# Designing a minibinder against a polymerase nucleotidyl transferase domain

The target is a polymerase nucleotidyl transferase domain-containing protein from the PVC group of bacteria.

Target: MVRSLSEIKKIVNAYKGELRRHNIRITKTILYGSYARGNPKPYSDIDLVVISPDLAKFPPLKRQELLARFTMDIDAPLEVIGYTPKELRNSNNTIFGQIIRETGKVLPA

Starting design: MSRKFKLLLYLLDYFELKVKDKEDKEKAKKLAIEALELIERGGSEEEFEKLAAAFIKFVKKVMEEMNQ

The two are predicted to dock like this:
Amino acid sequence: MVRSLSEIKKIVNAYKGELRRHNIRITKTILYGSYARGNPKPYSDIDLVVISPDLAKFPPLKRQELLARFTMDIDAPLEVIGYTPKELRNSNNTIFGQIIRETGKVLPA
Amino acid sequence: MSRKFKLLLYLLDYFELKVKDKEDKEKAKKLAIEALELIERGGSEEEFEKLAAAFIKFVKKVMEEMNQ
Repeated sequence: MVRSLSEIKKIVNAYKGELRRHNIRITKTILYGSYARGNPKPYSDIDLVVISPDLAKFPPLKRQELLARFTMDIDAPLEVIGYTPKELRNSNNTIFGQIIRETGKVLPA
Repeated sequence: MSRKFKLLLYLLDYFELKVKDKEDKEKAKKLAIEALELIERGGSEEEFEKLAAAFIKFVKKVMEEMNQ
């Protein structure tokens, strides 16, 4: 199923609610991948970057495990990468940072 | 495969930001470029496994350096 922008916003808001229940405040969300490029296919993931200072306390593998676990109650193919605000600022010249910068779409709050 | 690729890019990005050695930063960037190219052209599972092995080797080296 290809999701509309309105449906994506609802899915992201549900995910933000799940994180908030676990004391992880999201300050910015960035859509990337095929949905941000405007060419999603029926089975495309919804690729999301979440920004939160509360992620700093987690080692990188533990952080990604937690973020993936929080997608389990979301009825959508949501794939999440998490950064702190500092990590996002410092990723200007990294490969993933360039993908986010060149193709990413900041979602409204 | 898409999920493993995204995790690989994230971990390479994370280590590039954390390591201080310029050579390690360049190695992380090179591996990330290889991963991106493999995904864009639809590489084989064998090619992906070789890249994952290179990543594991890189991480082991970096983790030893960070634990000192």

Every structure and every verdict on binding below is computed from a modelled interface, not measured.

## L to V at position 11, K to L at position 18, K to R at position 29

What happens when the binder's first helix takes V11 and L18 while its second helix takes R29?

The trio is predicted to strengthen binding, and it becomes the working design. The starting model has no reliable placement on the target, so there are no earlier contacts to compare. In the new model, R29 hydrogen-bonds to the target's Q98 and to the backbone of N93, while V11 and L18 make no lasting contact. Arginine's charged, polar end plausibly suits this polar spot, but the three substitutions came together and none can be credited alone.

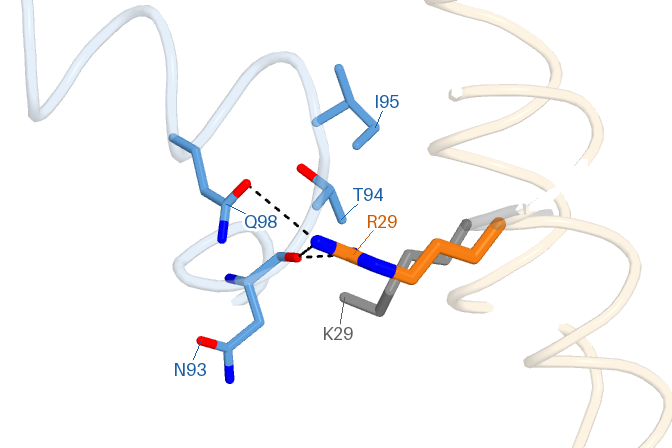
Close-up of K to R at position 29, with the old side chain in gray, the new one in orange and target residues N93, T94, I95 and Q98 in blue. These views use one predicted model apiece and draw its polar contacts as dashes; some don't hold up in repeat predictions, and the text doesn't count them.

## Y to D at position 14

Can the helix 1 tyrosine Y14 give way to a small acid?

It comes out far behind in the prediction, so the working design keeps Y14. That tyrosine rests against the target's P60 and E87 and hydrogen-bonds to E87. With D14, the model finds no dependable placement. A likely reason is that aspartate lacks the aromatic ring and brings a negative charge towards E87, which is also negative.

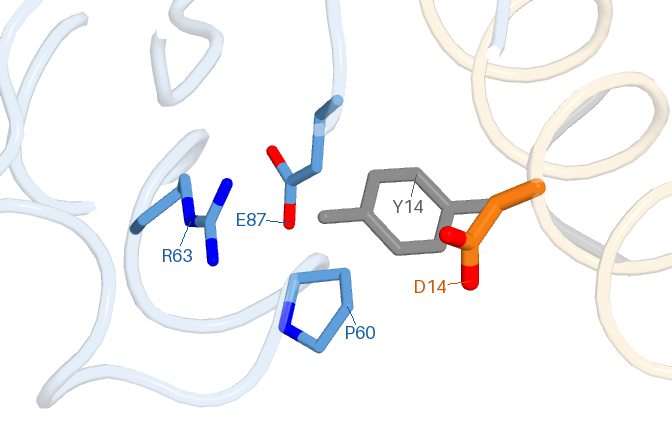
Close-up of Y to D at position 14, with target residues P60, R63 and E87.

## L to N at position 7

Near the start of helix 1, does position 7 do better with a greasy side chain or a polar one?

N7 comes out ahead in the prediction and joins the working design. L7 lay against the target's L61 and Q64. N7 gives up L61 but stays against Q64 and adds a hydrogen bond to it, while the binder's Y10 loses its own bond to the same residue. The gain may reflect a polar side chain meeting a polar partner.

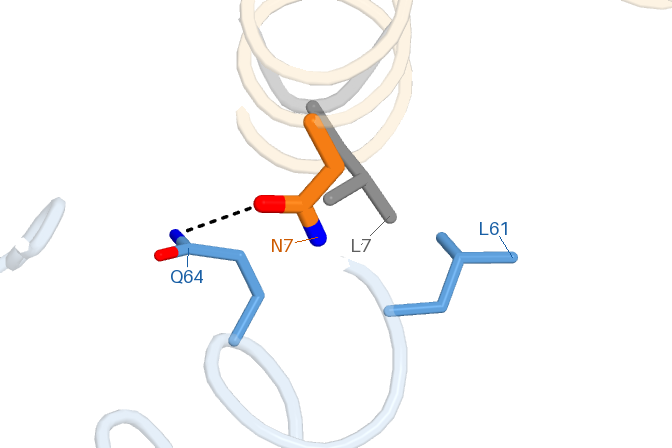
Close-up of L to N at position 7, with target residues L61 and Q64.

## E to L at position 16

What if the acid at position 16, further along helix 1, becomes a leucine?

This substitution is predicted to weaken binding, and E16 stays. The site itself explains little, since both side chains only graze the target's T94. The visible losses lie elsewhere: K6 drops its salt bridge with E79, and Y10 leaves G82. Why a change at position 16 would disturb them is not clear from the contacts.

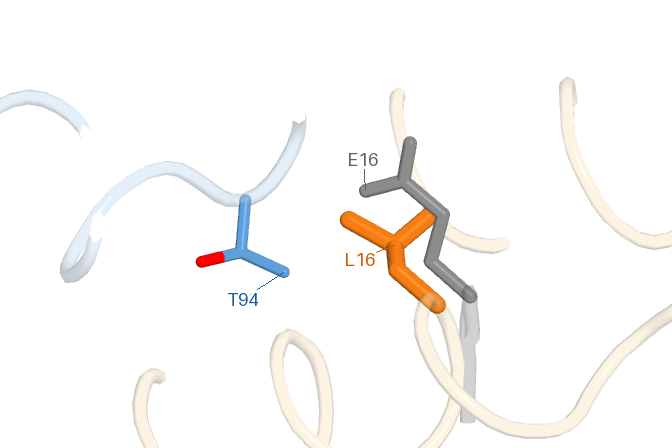
Close-up of E to L at position 16, with target residue T94.

## K to E at position 6

How much depends on the sign of the charge at position 6, in helix 1?

A great deal, it seems: the round ends in a large predicted loss, and the working design keeps K6. The lysine forms salt bridges with three acids on the target, D45, D47 and E79. With E6, no trustworthy placement remains. The probable cause is simple repulsion, a negative side chain facing a negative patch.

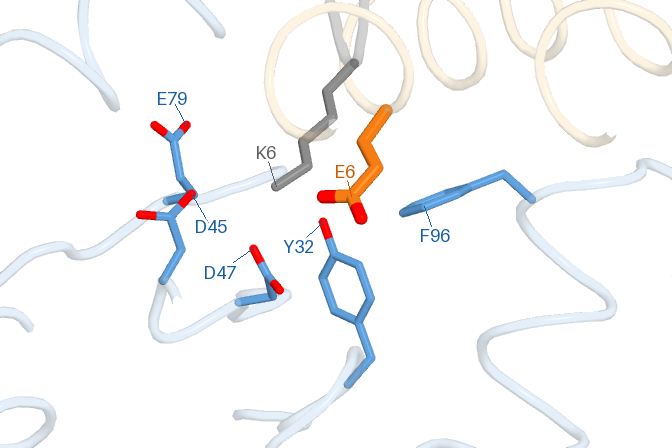
Close-up of K to E at position 6, with target residues Y32, D45, D47, E79 and F96.

## D to I at position 13

Would a nonpolar side chain serve at position 13, in the middle of helix 1?

I13 is predicted to strengthen binding and is carried forward. D13 touched T94 and I95 and hydrogen-bonded to the backbone of I95 and F96. I13 gives up those bonds and settles against I81 and F96, a match of nonpolar with nonpolar that may account for the gain. Neighbours shift too. Y10 now bonds to E79, and Y14 contacts and bonds to Q64, but K6 loses E79, N7 loses its bond to Q64 and L9 leaves I95.

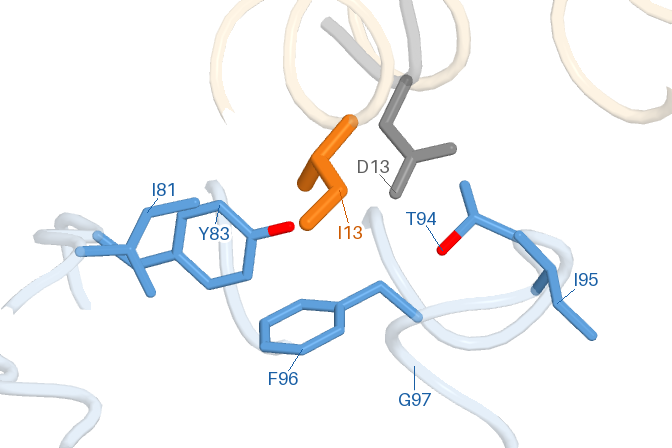
Close-up of D to I at position 13, with target residues I81, Y83, T94, I95, F96 and G97.

## Y to M at position 10, V to I at position 11, E to K at position 16

Can three helix 1 positions change at once, with M10, I11 and K16 replacing Y10, V11 and E16?

The set comes out far behind in the prediction and is dropped. In the working design, Y10 hydrogen-bonds to E79 and lies on I81, V11 lightly touches L61, and E16 contacts T94 and bonds to the backbone of I95. None of this survives in a reliable model. Losing tyrosine's polar group and reversing the charge at position 16 could both hurt, but the round cannot separate them.

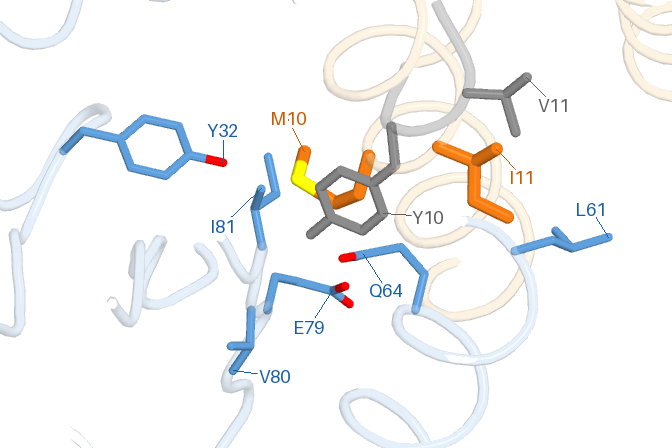
Close-up of Y to M at position 10 and V to I at position 11, with target residues Y32, L61, Q64, E79, V80 and I81.

## S to K at position 2, L to V at position 12

Do K2, in the loop before helix 1, and V12, within that helix, make any difference?

Together they bring a predicted gain and enter the working design. The contacts do not explain it: neither position holds the target steadily before or after. Nor can the gain be assigned to one of the two.

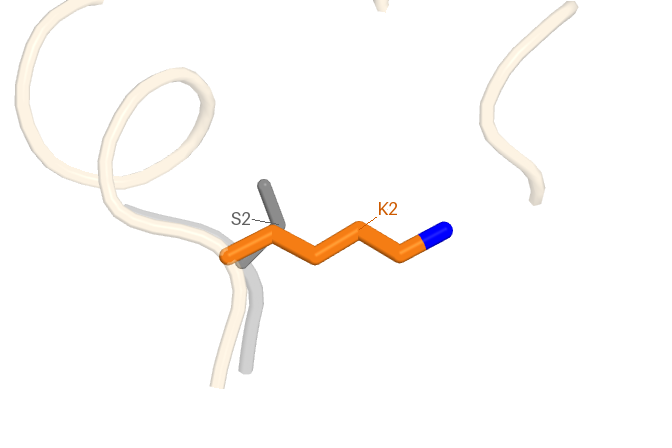
Close-up of S to K at position 2, where no target residue is close enough to be drawn.

## M to D at position 63

What does an acid do at position 63, in helix 3?

Predicted binding is about the same, so the working design stays as it was. M63 makes no steady contact, whereas D63 touches L61. Around it, N7 regains its contact and hydrogen bond with Q64, and V11 reaches Q64 as well, but R29 loses its bond to Q98 and L36 leaves I95. These gains and losses may roughly cancel.

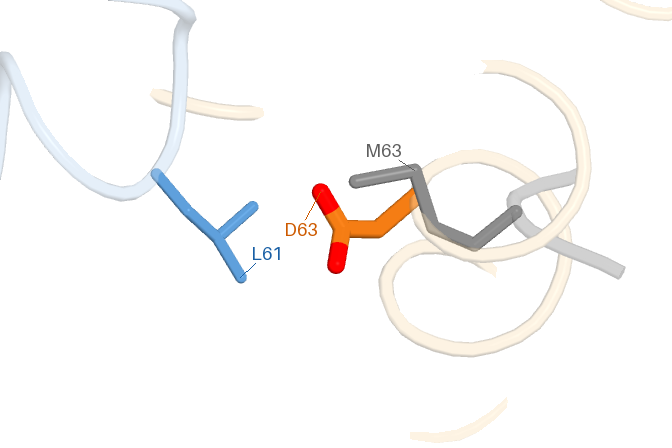
Close-up of M to D at position 63, with the old binder laid onto the new pose and target residue L61.

## L to E at position 17

Could helix 1 carry a charge at position 17?

The prediction shows a large loss, and L17 is retained. The leucine nestles among Y83, E87, N90 and S91. E17 still touches E87 and N90 but not the other two, and K6 loses D47 while L36 loses I99. Placing a negative side chain beside the negative E87 is a plausible reason.

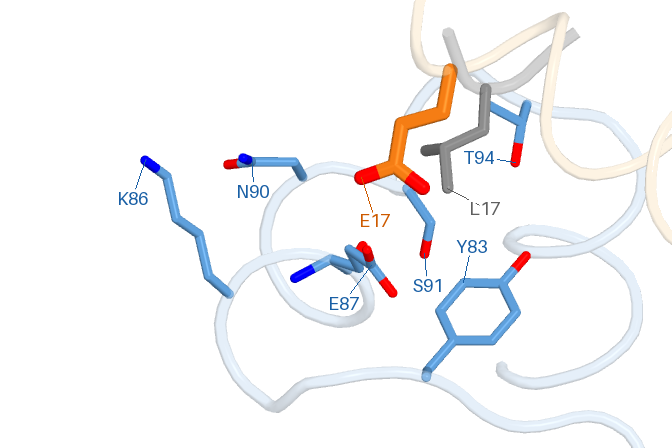
Close-up of L to E at position 17, with target residues Y83, K86, E87, N90, S91 and T94.

## E to D at position 16

If the negative charge at position 16 is kept, does the length of the side chain matter?

D16 is predicted to weaken binding severely, so E16 stays. Both residues contact T94, but only glutamate hydrogen-bonds to the backbone of I95. Aspartate is shorter, and probably falls short of that bond. I13 also leaves I81, R29 loses Q98 and L36 loses I95.

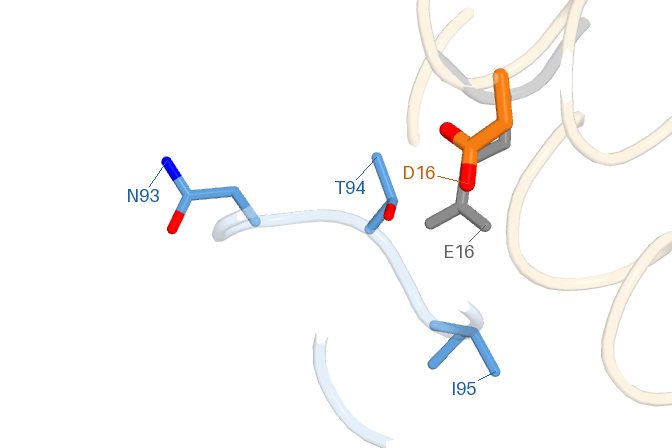
Close-up of E to D at position 16, with target residues N93, T94 and I95.

## L to N at position 17

Is a polar but uncharged side chain acceptable at position 17?

N17 comes out behind in the prediction, though not as far behind as E17, and the working design keeps its leucine. Asparagine hydrogen-bonds to the backbone of E87 and touches S91, but no longer rests on Y83 or N90. Elsewhere, R3 reaches A68, N7 touches Q64 and K6 trades D47 for E79, while I13 leaves I81 and Y14 loses its bond to Q64. The new bond apparently does not repay the lost nonpolar contact.

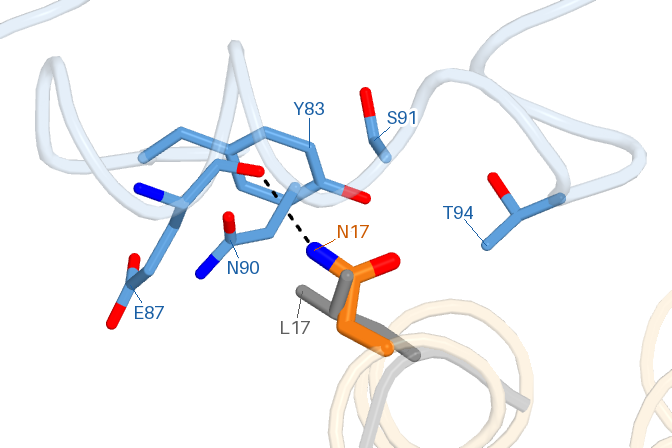
Close-up of L to N at position 17, with target residues Y83, E87, N90, S91 and T94.

## Y to D at position 14, A to I at position 32

Does D14 fare differently on the newer working design, alongside I32 in helix 2?

The pair is predicted to weaken binding by a wide margin, and neither is kept. Y14 now contacts P60, Q64, I81 and Y83, with hydrogen bonds to R63, Q64 and the backbone of G82; D14 retains only P60. I32 does gain firmer contact with I95, and V11, F15 and L18 pick up contacts, but R29 loses Q98 and L36 loses I95. The pair cannot be split here, yet the earlier round with D14 alone points to the missing tyrosine.

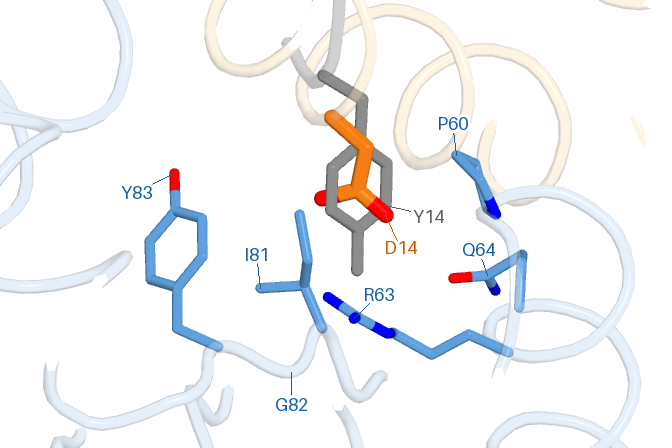
Close-up of Y to D at position 14, with target residues P60, R63, Q64, I81, G82 and Y83.

## F to M at position 48, A to P at position 54, K to M at position 60

Can helix 3 be altered at three positions that do not touch the target?

This round comes out far behind in the prediction, and the working design is unchanged. M48, P54 and M60 make no steady contact, and nor did the residues they replace. The damage appears at a distance: K6 loses D45, Y14 leaves I81 and R29 loses Q98. Proline generally fits poorly inside a helix, which makes P54 a suspect, but nothing isolates it.

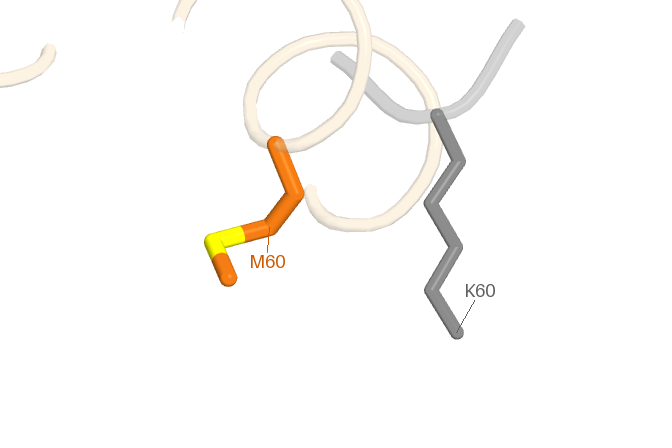
Close-up of K to M at position 60, with the old binder laid onto the new pose and no target residue close enough to be drawn.

## V to N at position 11, Y to Q at position 14, I to E at position 33

What if three contact positions, two in helix 1 and one in helix 2, all turn more polar, as N11, Q14 and E33?

A large predicted loss follows, and all three are dropped. V11 sits on L61, I33 on I95, and Y14 holds the wide set of contacts described above. Afterwards the model gives no dependable placement. Trading nonpolar and aromatic surface for polar groups is a reasonable explanation, though the shares of blame are unknown.

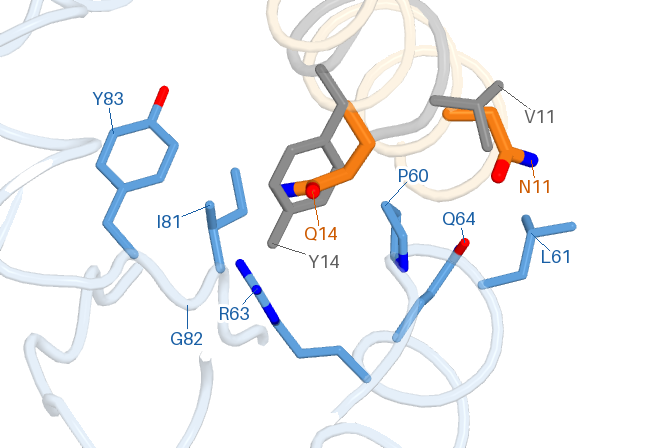
Close-up of Y to Q at position 14 and V to N at position 11, with target residues P60, L61, R63, Q64, I81, G82 and Y83.

## E to Y at position 16

Could a large aromatic side chain take over at position 16?

Y16 is predicted to weaken binding greatly, and E16 remains. The glutamate's contact with T94 and its bond to the backbone of I95 have no reliable counterpart in the new model. Tyrosine is bulkier and lacks the negative charge, so it may not fit the same place.

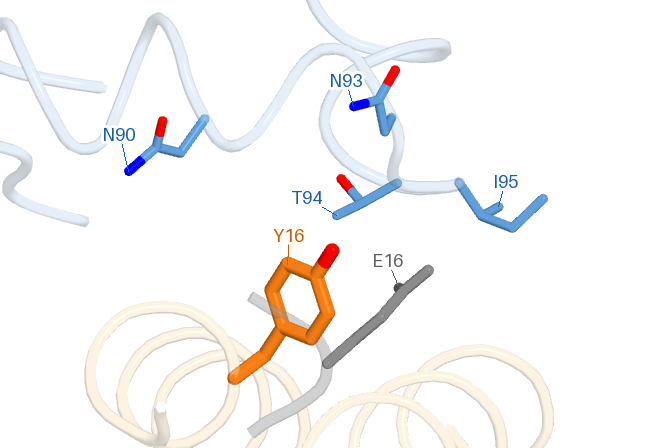
Close-up of E to Y at position 16, with target residues N90, N93, T94 and I95.

## The design that stands at the end

Which design leads after the last round? It is the one completed by K2 and V12, which also carries N7, V11, I13, L18 and R29. It is predicted to bind far better than the start, with a confident modelled interface.

Final design: MKRKFKNLLYVVIYFELLVKDKEDKEKARKLAIEALELIERGGSEEEFEKLAAAFIKFVKKVMEEMNQ

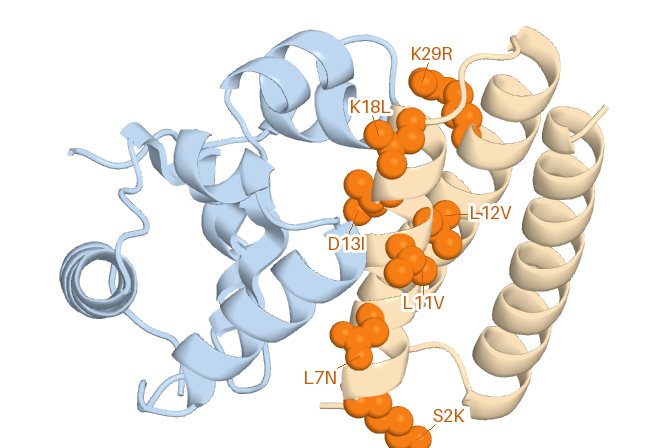
The whole final complex, with the target in pale blue, the binder in pale orange and the side chains that differ from the start as orange spheres.

## What this target wants from a binder

Which features do the predictions favor? Helix 1 carries most of the interface. Position 6 wants a positive side chain for the acids D45, D47 and E79; a negative one fares badly. Position 14 wants tyrosine, which combines an aromatic ring with hydrogen bonds: aspartate fails alone and in company, and glutamine fails within a group. Position 16 wants glutamate, since leucine, aspartate and tyrosine each fall behind. Position 17 wants leucine, with asparagine costly and glutamate more so. Position 13 favors isoleucine over aspartate, against I81 and F96.

Other preferences are less certain. Y10, V11 and I33 make sensible contacts, but were changed only in groups. R29 bonds well near N93 and Q98, though it arrived with two other substitutions. N7 brought a gain, yet its bond to Q64 comes and goes between models. L36, against I95 and I99, and E40, in a salt bridge with R37, were never varied.

What should be avoided? Chiefly, negative charge near D45, D47, E79 or E87, and polar replacements where the binder meets nonpolar surface. Positions away from the target also deserve care: the helix 3 trio did harm without touching it, and K2 with V12 helped for reasons the contacts do not show.